# Nanobody substitutions against an OmpR/PhoB-type domain

The target is an OmpR/PhoB-type domain-containing protein from Chloroflexota.

Target sequence: MNINELDLLQSLMQQLGAVIAYSRLKQKAWGDTVVTDAAVHMAIRRLHKKLNCSNRKVRLIRDHRGIGYSLSIP

Starting nanobody, numbered sequentially along the chain: QVQLQESGGGLVQAGGSLRLSCAASGSIDSDGIVTWYRQAPGKQREWVATMFSIDFLVYASSVEGRFTLSRDNAKNTVYLQMNSLKPEDTAVYYCNLNQDEGEYWGQGTQVTVSS

All structures and binding outcomes here come from computed predictions, not from measurements.

## Round 1: D100S

With D100S, the binder likely ranks alongside the starting design, which remains the baseline until a variant outranks it. In CDR3, D100 forms a salt bridge with target K57, whereas serine makes no lasting contact. The charge pair seems dispensable, perhaps because binder D31 also pairs with that lysine.

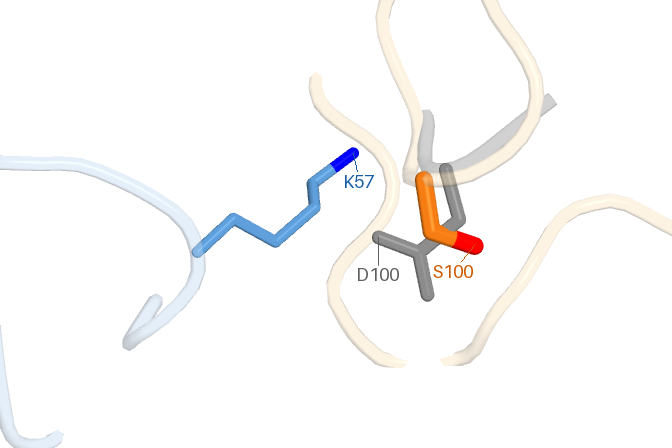
D100S beside target K57, with the old side chain in gray, the new one in orange and the target in blue. Dashes in these pictures mark polar contacts in a single prediction; the text follows the consensus of the predictions, so the two can differ.

## Round 2: I33T+Y59V

Applied to this binder, I33T+Y59V is predicted to be detrimental to binding. I33 in CDR1 rests against target N55, V58 and I73, while the backbone of Y59 in CDR2 hydrogen-bonds to target Q10. The variant cannot be placed reliably. Threonine may suit that largely nonpolar patch poorly, but either substitution could be responsible.

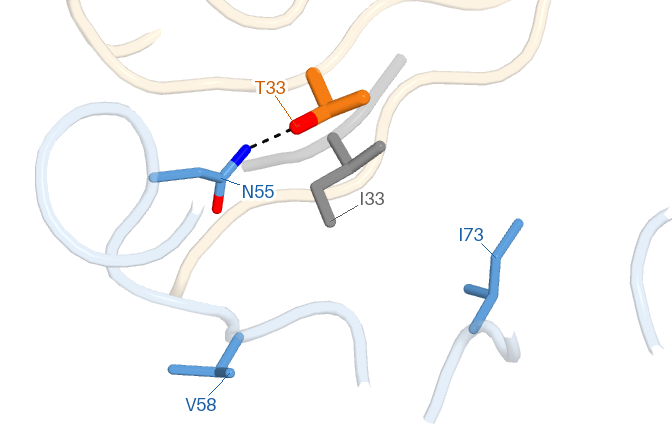
I33T with target N55, V58 and I73.

## Round 3: F52I+S53A

Set against the baseline, F52I+S53A is predicted to be much worse. In CDR2, F52 lies against target M13, L51 and L60, and S53 only grazes target S54. The variant has no dependable binding mode. Isoleucine may fill this hydrophobic site less well than a flat ring, though the round does not separate the two changes.

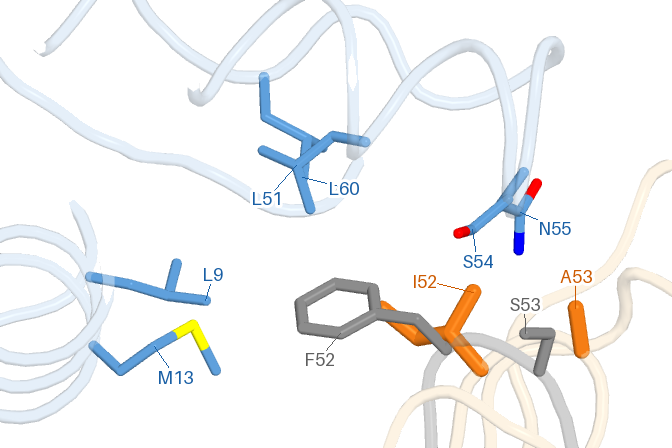
F52I+S53A overlaid on the baseline pose, with target residues including M13, L51, S54 and L60.

## Round 4: I33T+F56Y

If I33T+F56Y is made, binding is likely to be far poorer. F56 in CDR2 contacts target M1, L9, L51 and S54, and the variant's placement is uncertain. Tyrosine adds a hydroxyl in mostly oily surroundings, while threonine again shrinks the side chain facing target V58 and I73. Both are plausible costs.

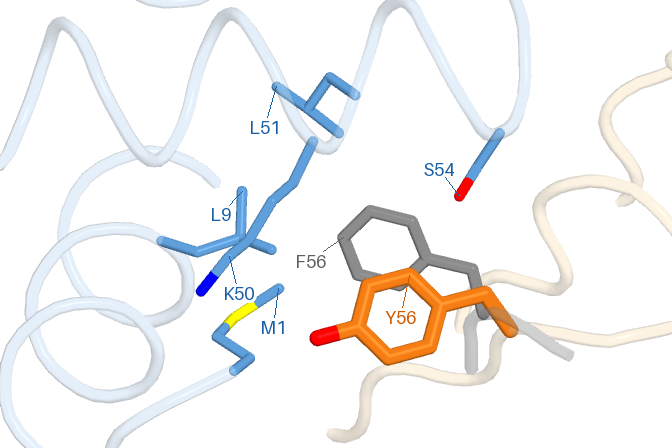
F56Y overlaid on the baseline pose, with target M1, L9, K50, L51 and S54.

## Round 5: G32F

The G32F variant is expected to bind more weakly than the baseline. G32 in CDR1 just brushes target N55, and with phenylalanine the complex is no longer modelled with confidence. The loop may need glycine's flexibility or lack room for a ring.

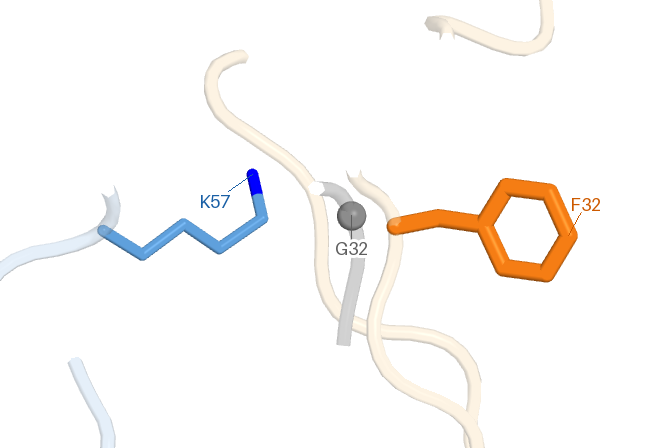
G32F near target K57.

## Round 6: Y59R

With Y59R, the binder likely ranks level with the baseline. Arginine keeps the hydrogen bond that binder Y59 makes to target Q10. That bond comes from the backbone, which probably explains why so different a side chain is tolerated.

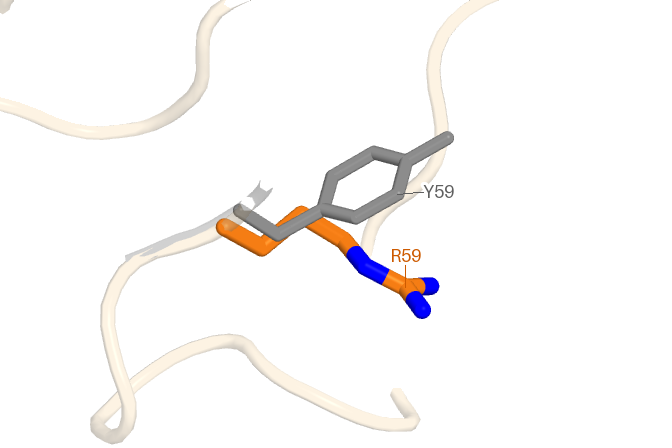
Y59R, with no target residue close enough to be drawn.

## Round 7: D31L+F52Y

D31L+F52Y is predicted to be highly detrimental to binding. D31 in CDR1 has a salt bridge to target K57 and a backbone hydrogen bond to target N55. Leucine cannot form the salt bridge, and tyrosine at binder position 52 brings a hydroxyl toward target M13, L51 and L60. No trustworthy pose emerges, so the blame cannot be divided.

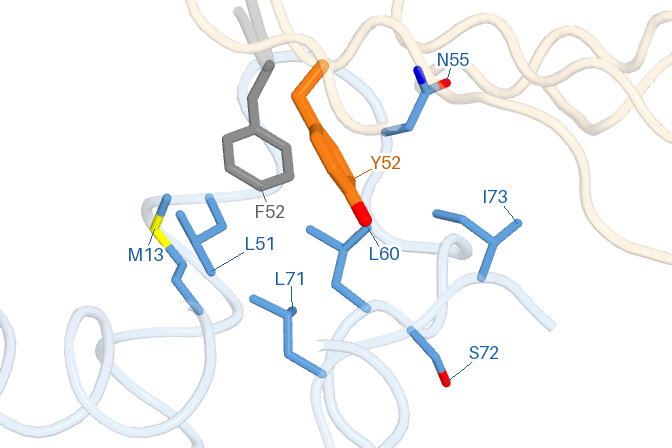
F52Y with target residues including M13, L51, L60 and I73.

## Round 8: S30D+G102E

Compared with the baseline, S30D+G102E is predicted to be equivalent. Neither position 30 in CDR1 nor position 102 in CDR3 holds a contact with the target, before or after. Binder N98 loses its hydrogen bond to the backbone of target P74, with no evident net cost. The starting design remains the baseline.

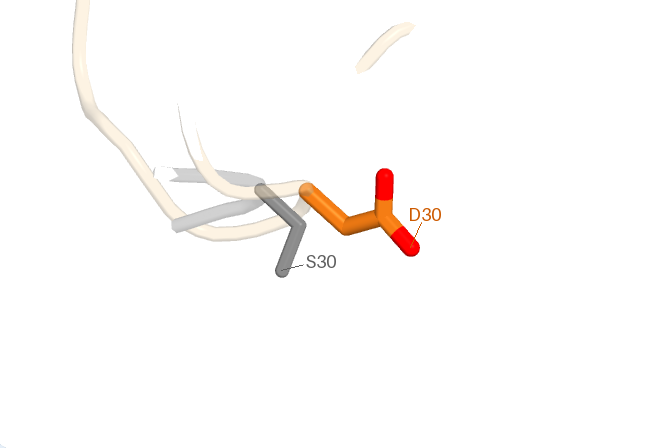
S30D, with no target residue near enough to show.

## Round 9: I33V+S53N

If I33V+S53N is made, binding is likely to be poorer. Valine keeps binder position 33 nonpolar but offers one carbon less to target N55, V58 and I73. Asparagine enlarges binder position 53, which only skims target S54. The resulting pose is unreliable, and reduced packing is one possible cause.

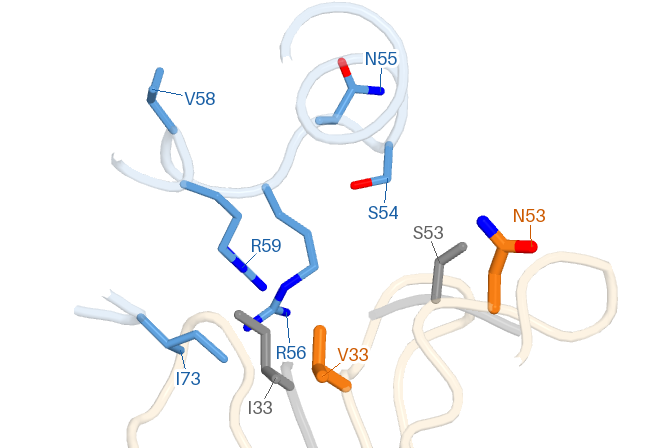
I33V+S53N with target residues including S54, N55, V58 and I73.

## Round 10: F56I

The F56I variant is expected to bind much more tightly and becomes the baseline. Phenylalanine contacts target M1, L9, L51 and S54; isoleucine keeps M1 and L51 and trades the others for K50. Elsewhere, binder V58 gains contact with target Q10, and binder D31 loses its backbone bond to target N55.

The gain belongs to this one substitution. A compact, branched hydrophobic side chain plausibly fits beside target K50 and L51 better than a ring, letting CDR2 settle against the target's helices.

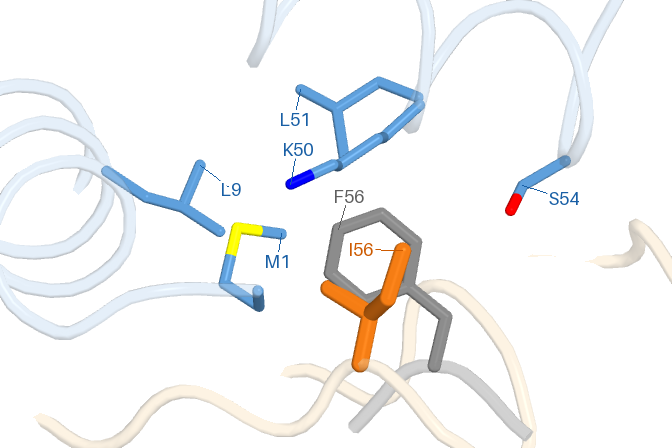
F56I with target M1, L9, K50, L51 and S54.

## Round 11: S53A+G102E

With S53A+G102E, the binder likely ranks above the baseline, and both substitutions are carried forward. Neither position engages the target consistently, before or after, although binder I33 gains contact with target R56. Direct contacts do not explain the gain, which may come from loop shape. The tolerance of alanine here also points toward F52I as the problem in round 3.

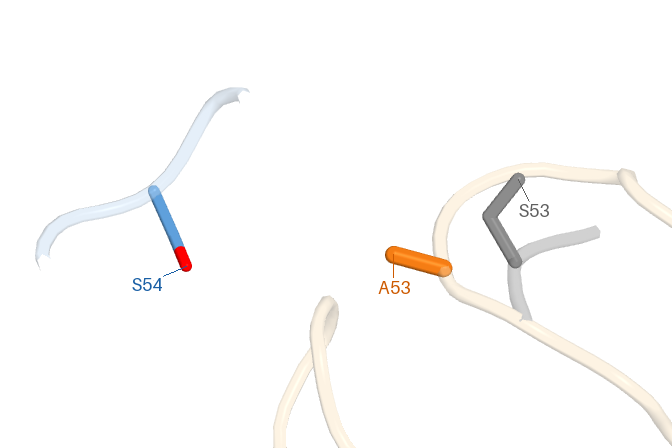
S53A near target S54.

## Round 12: V58S

V58S is predicted to be severely detrimental to binding. Binder V58 in CDR2 sits against L9 and Q10 on the target's first helix, and the serine variant finds no convincing pose. A smaller, polar side chain probably leaves the leucine poorly covered, suggesting that this modest hydrophobic contact matters a great deal.

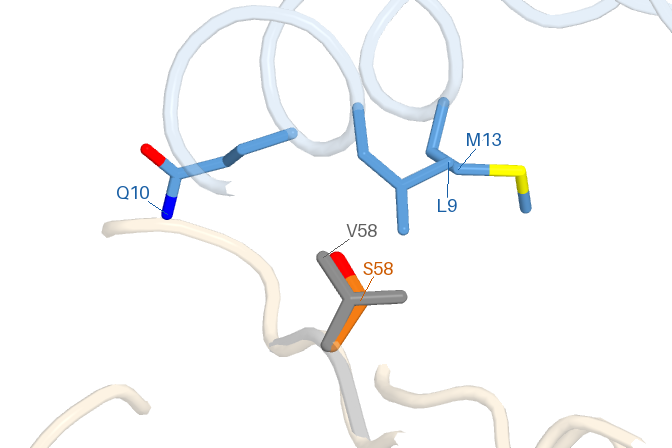
V58S overlaid on the baseline pose, with target L9, Q10 and M13.

## Round 13: F52D

Relative to the baseline, F52D is predicted to be far worse. Binder F52 now touches target L9, M13, L51 and L60, and with aspartate the binder cannot be positioned confidently. The substitution removes the ring and would bury a charge among nonpolar side chains. As a lone change, it gives the clearest evidence that this position anchors the interface.

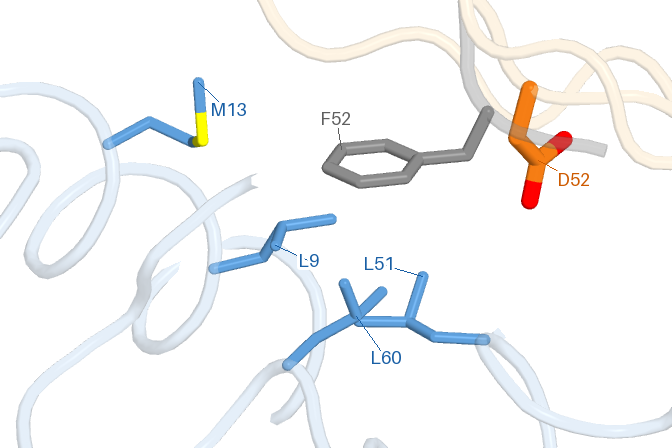
F52D overlaid on the baseline pose, with target L9, M13, L51 and L60.

## Round 14: Y59W+N98Y

If Y59W+N98Y is made, binding is likely to be much poorer. Binder W59 keeps the backbone bond to target Q10 and adds one to Q14. In CDR3, N98 touches target I73 and hydrogen-bonds to the backbone of P74; tyrosine contacts both, along with target V58, but loses the bond.

Elsewhere, binder W47 gains target L16, and binder T50 and V58 gain target M13. However, binder I33 leaves target R56, and binder V58 and E64 both lose target Q10. The larger side chains seem to shift the interface, and the added contacts do not compensate.

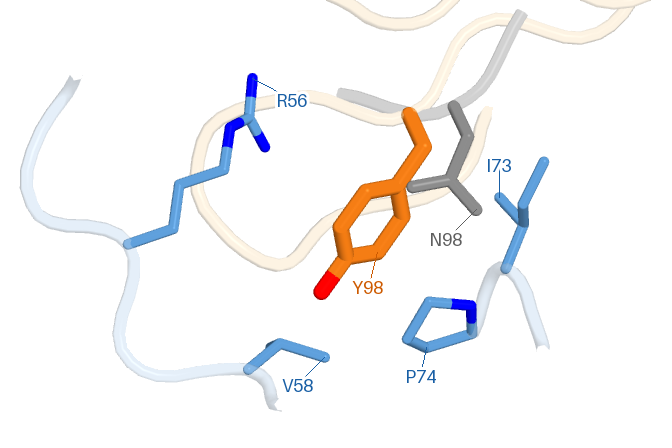
N98Y with target R56, V58, I73 and P74.

## Round 15: I54E+L57M

The I54E+L57M variant is expected to bind more tightly, so it becomes the baseline. In CDR2, position 54 has no persistent target contact as either residue, and methionine at 57 only grazes target L6, as leucine does. The gains appear elsewhere: the backbone of binder S61 hydrogen-bonds to target Q14, and binder E101 to the backbone of target K57. The effect looks indirect and cannot be assigned to either substitution.

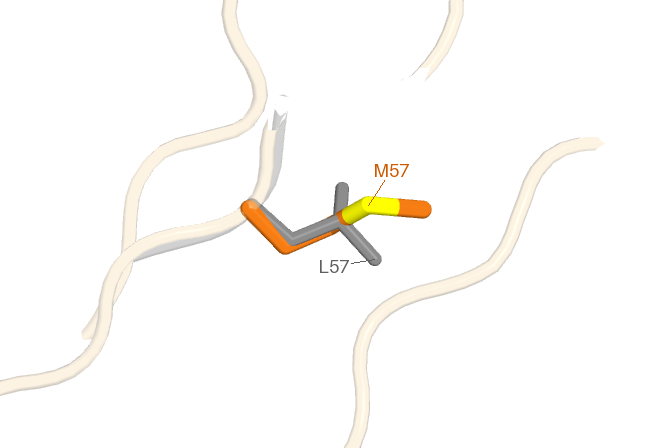
L57M, with no target residue within drawing range.

## Round 16: E54D+E101R

With E54D+E101R, the binder likely ranks below the baseline. E101 in CDR3 lies against target K57 and bonds to its backbone, whereas arginine hardly reaches it. Binder D54 makes only glancing contact with target C53 and S54. Binder D31 gains target N55, but binder N98 loses its hydrogen bonds to target R56 and P74. A positive charge near target R56 and K57 may displace CDR3, though E54D could contribute.

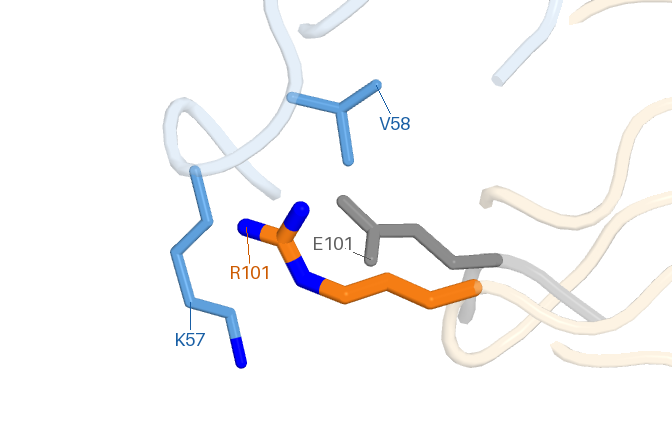
E101R with target K57 and V58.

## Round 17: F52T+N98Y

F52T+N98Y is predicted to be strongly detrimental to binding, and the variant's pose is unresolved. Threonine is probably too small and polar to replace binder F52 against target L9, M13, L51 and L60. Tyrosine is unlikely to reproduce the hydrogen bonds from binder N98 to target R56 and P74. Either change could account for the loss.

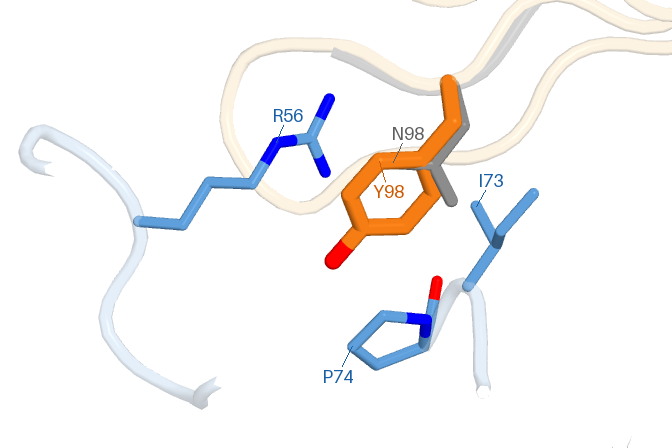
N98Y overlaid on the baseline pose, with target R56, I73 and P74.

## Round 18: D31Q+N98E

Against the baseline, D31Q+N98E is predicted to be much worse. Binder Q31 retains the backbone bond that D31 makes to target R56. Binder E98 forms a salt bridge with R56 and touches target P74, but gives up asparagine's hydrogen bonds and its contact with target I73. Binder E101 also loses its bond to target K57. The new charge pair seems a poor trade for that network, although D31Q is not tested alone.

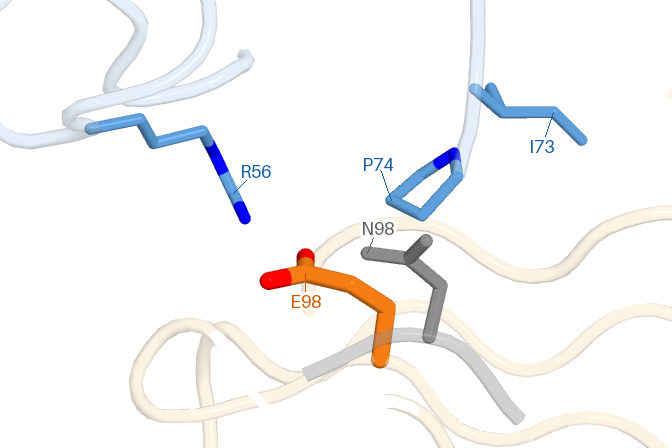
N98E with target R56, I73 and P74.

## Round 19: G32E+I56W

If G32E+I56W is made, binding is likely to be far poorer. Binder G32 lightly touches target R56, and binder I56 nestles against target M1, K50 and L51. The variant has no credible placement. Tryptophan may overfill a site that prefers isoleucine to phenylalanine, and glutamate may disturb CDR1.

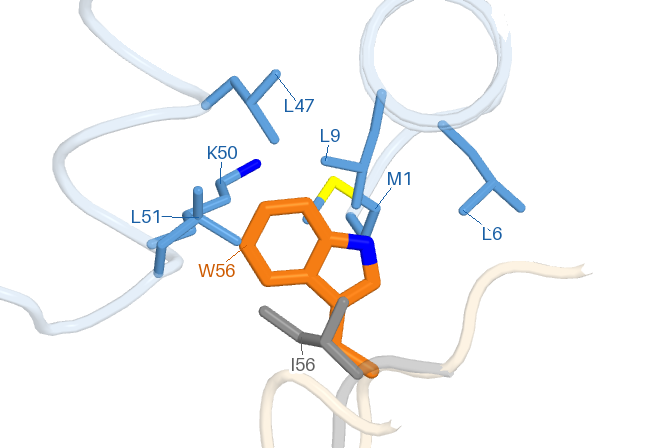
I56W overlaid on the baseline pose, with target residues including M1, L9, K50 and L51.

## The resulting design

The best design is the baseline from round 15, carrying S53A+I54E+F56I+L57M+G102E. It is predicted to bind far better than the starting nanobody, and its interface is modelled with confidence.

Final sequence: QVQLQESGGGLVQAGGSLRLSCAASGSIDSDGIVTWYRQAPGKQREWVATMFAEDIMVYASSVEGRFTLSRDNAKNTVYLQMNSLKPEDTAVYYCNLNQDEEEYWGQGTQVTVSS

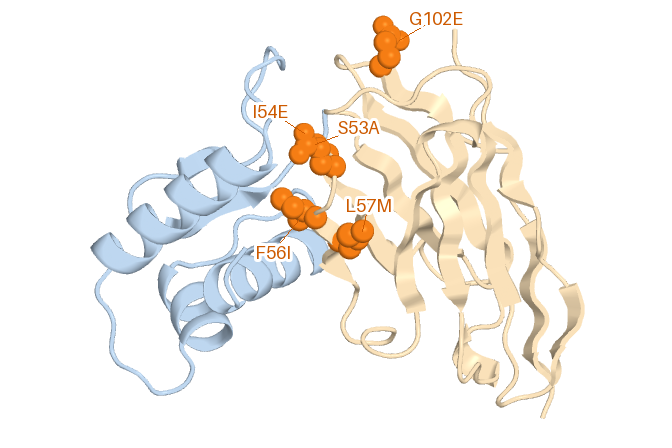
The final complex, with the target in pale blue, the binder in pale orange and side chains that differ from the start as orange spheres.

## What the predictions favor

The predictions favor a closely fitted hydrophobic CDR2. Binder position 52 suits phenylalanine, against target L9, M13, L51 and L60. Position 56 suits compact isoleucine, against target M1, K50 and L51, and position 58 suits valine, against target L6, L9 and Q10. Binder I33 covers target R56, L60 and I73, and every variant shortening it ranks lower, though always with a second substitution.

Around this core, the models favor small, neutral N98 in the binder, bonding to target R56 and P74, and acidic E101 beside target K57. Binder W47 rests on target M13 and Q14, while binder Y59, S61 and E64 hydrogen-bond to target Q10 or Q14. Binder positions 30, 59, 100 and 102 appear to tolerate some change.

The clearest things to avoid in the binder are a charge at 52, a small polar residue at 58 and bulk in place of G32. Paired substitutions also argue, less firmly, against other replacements for F52, larger rings at 56, tyrosine or glutamate at 98, and a positive charge at 101.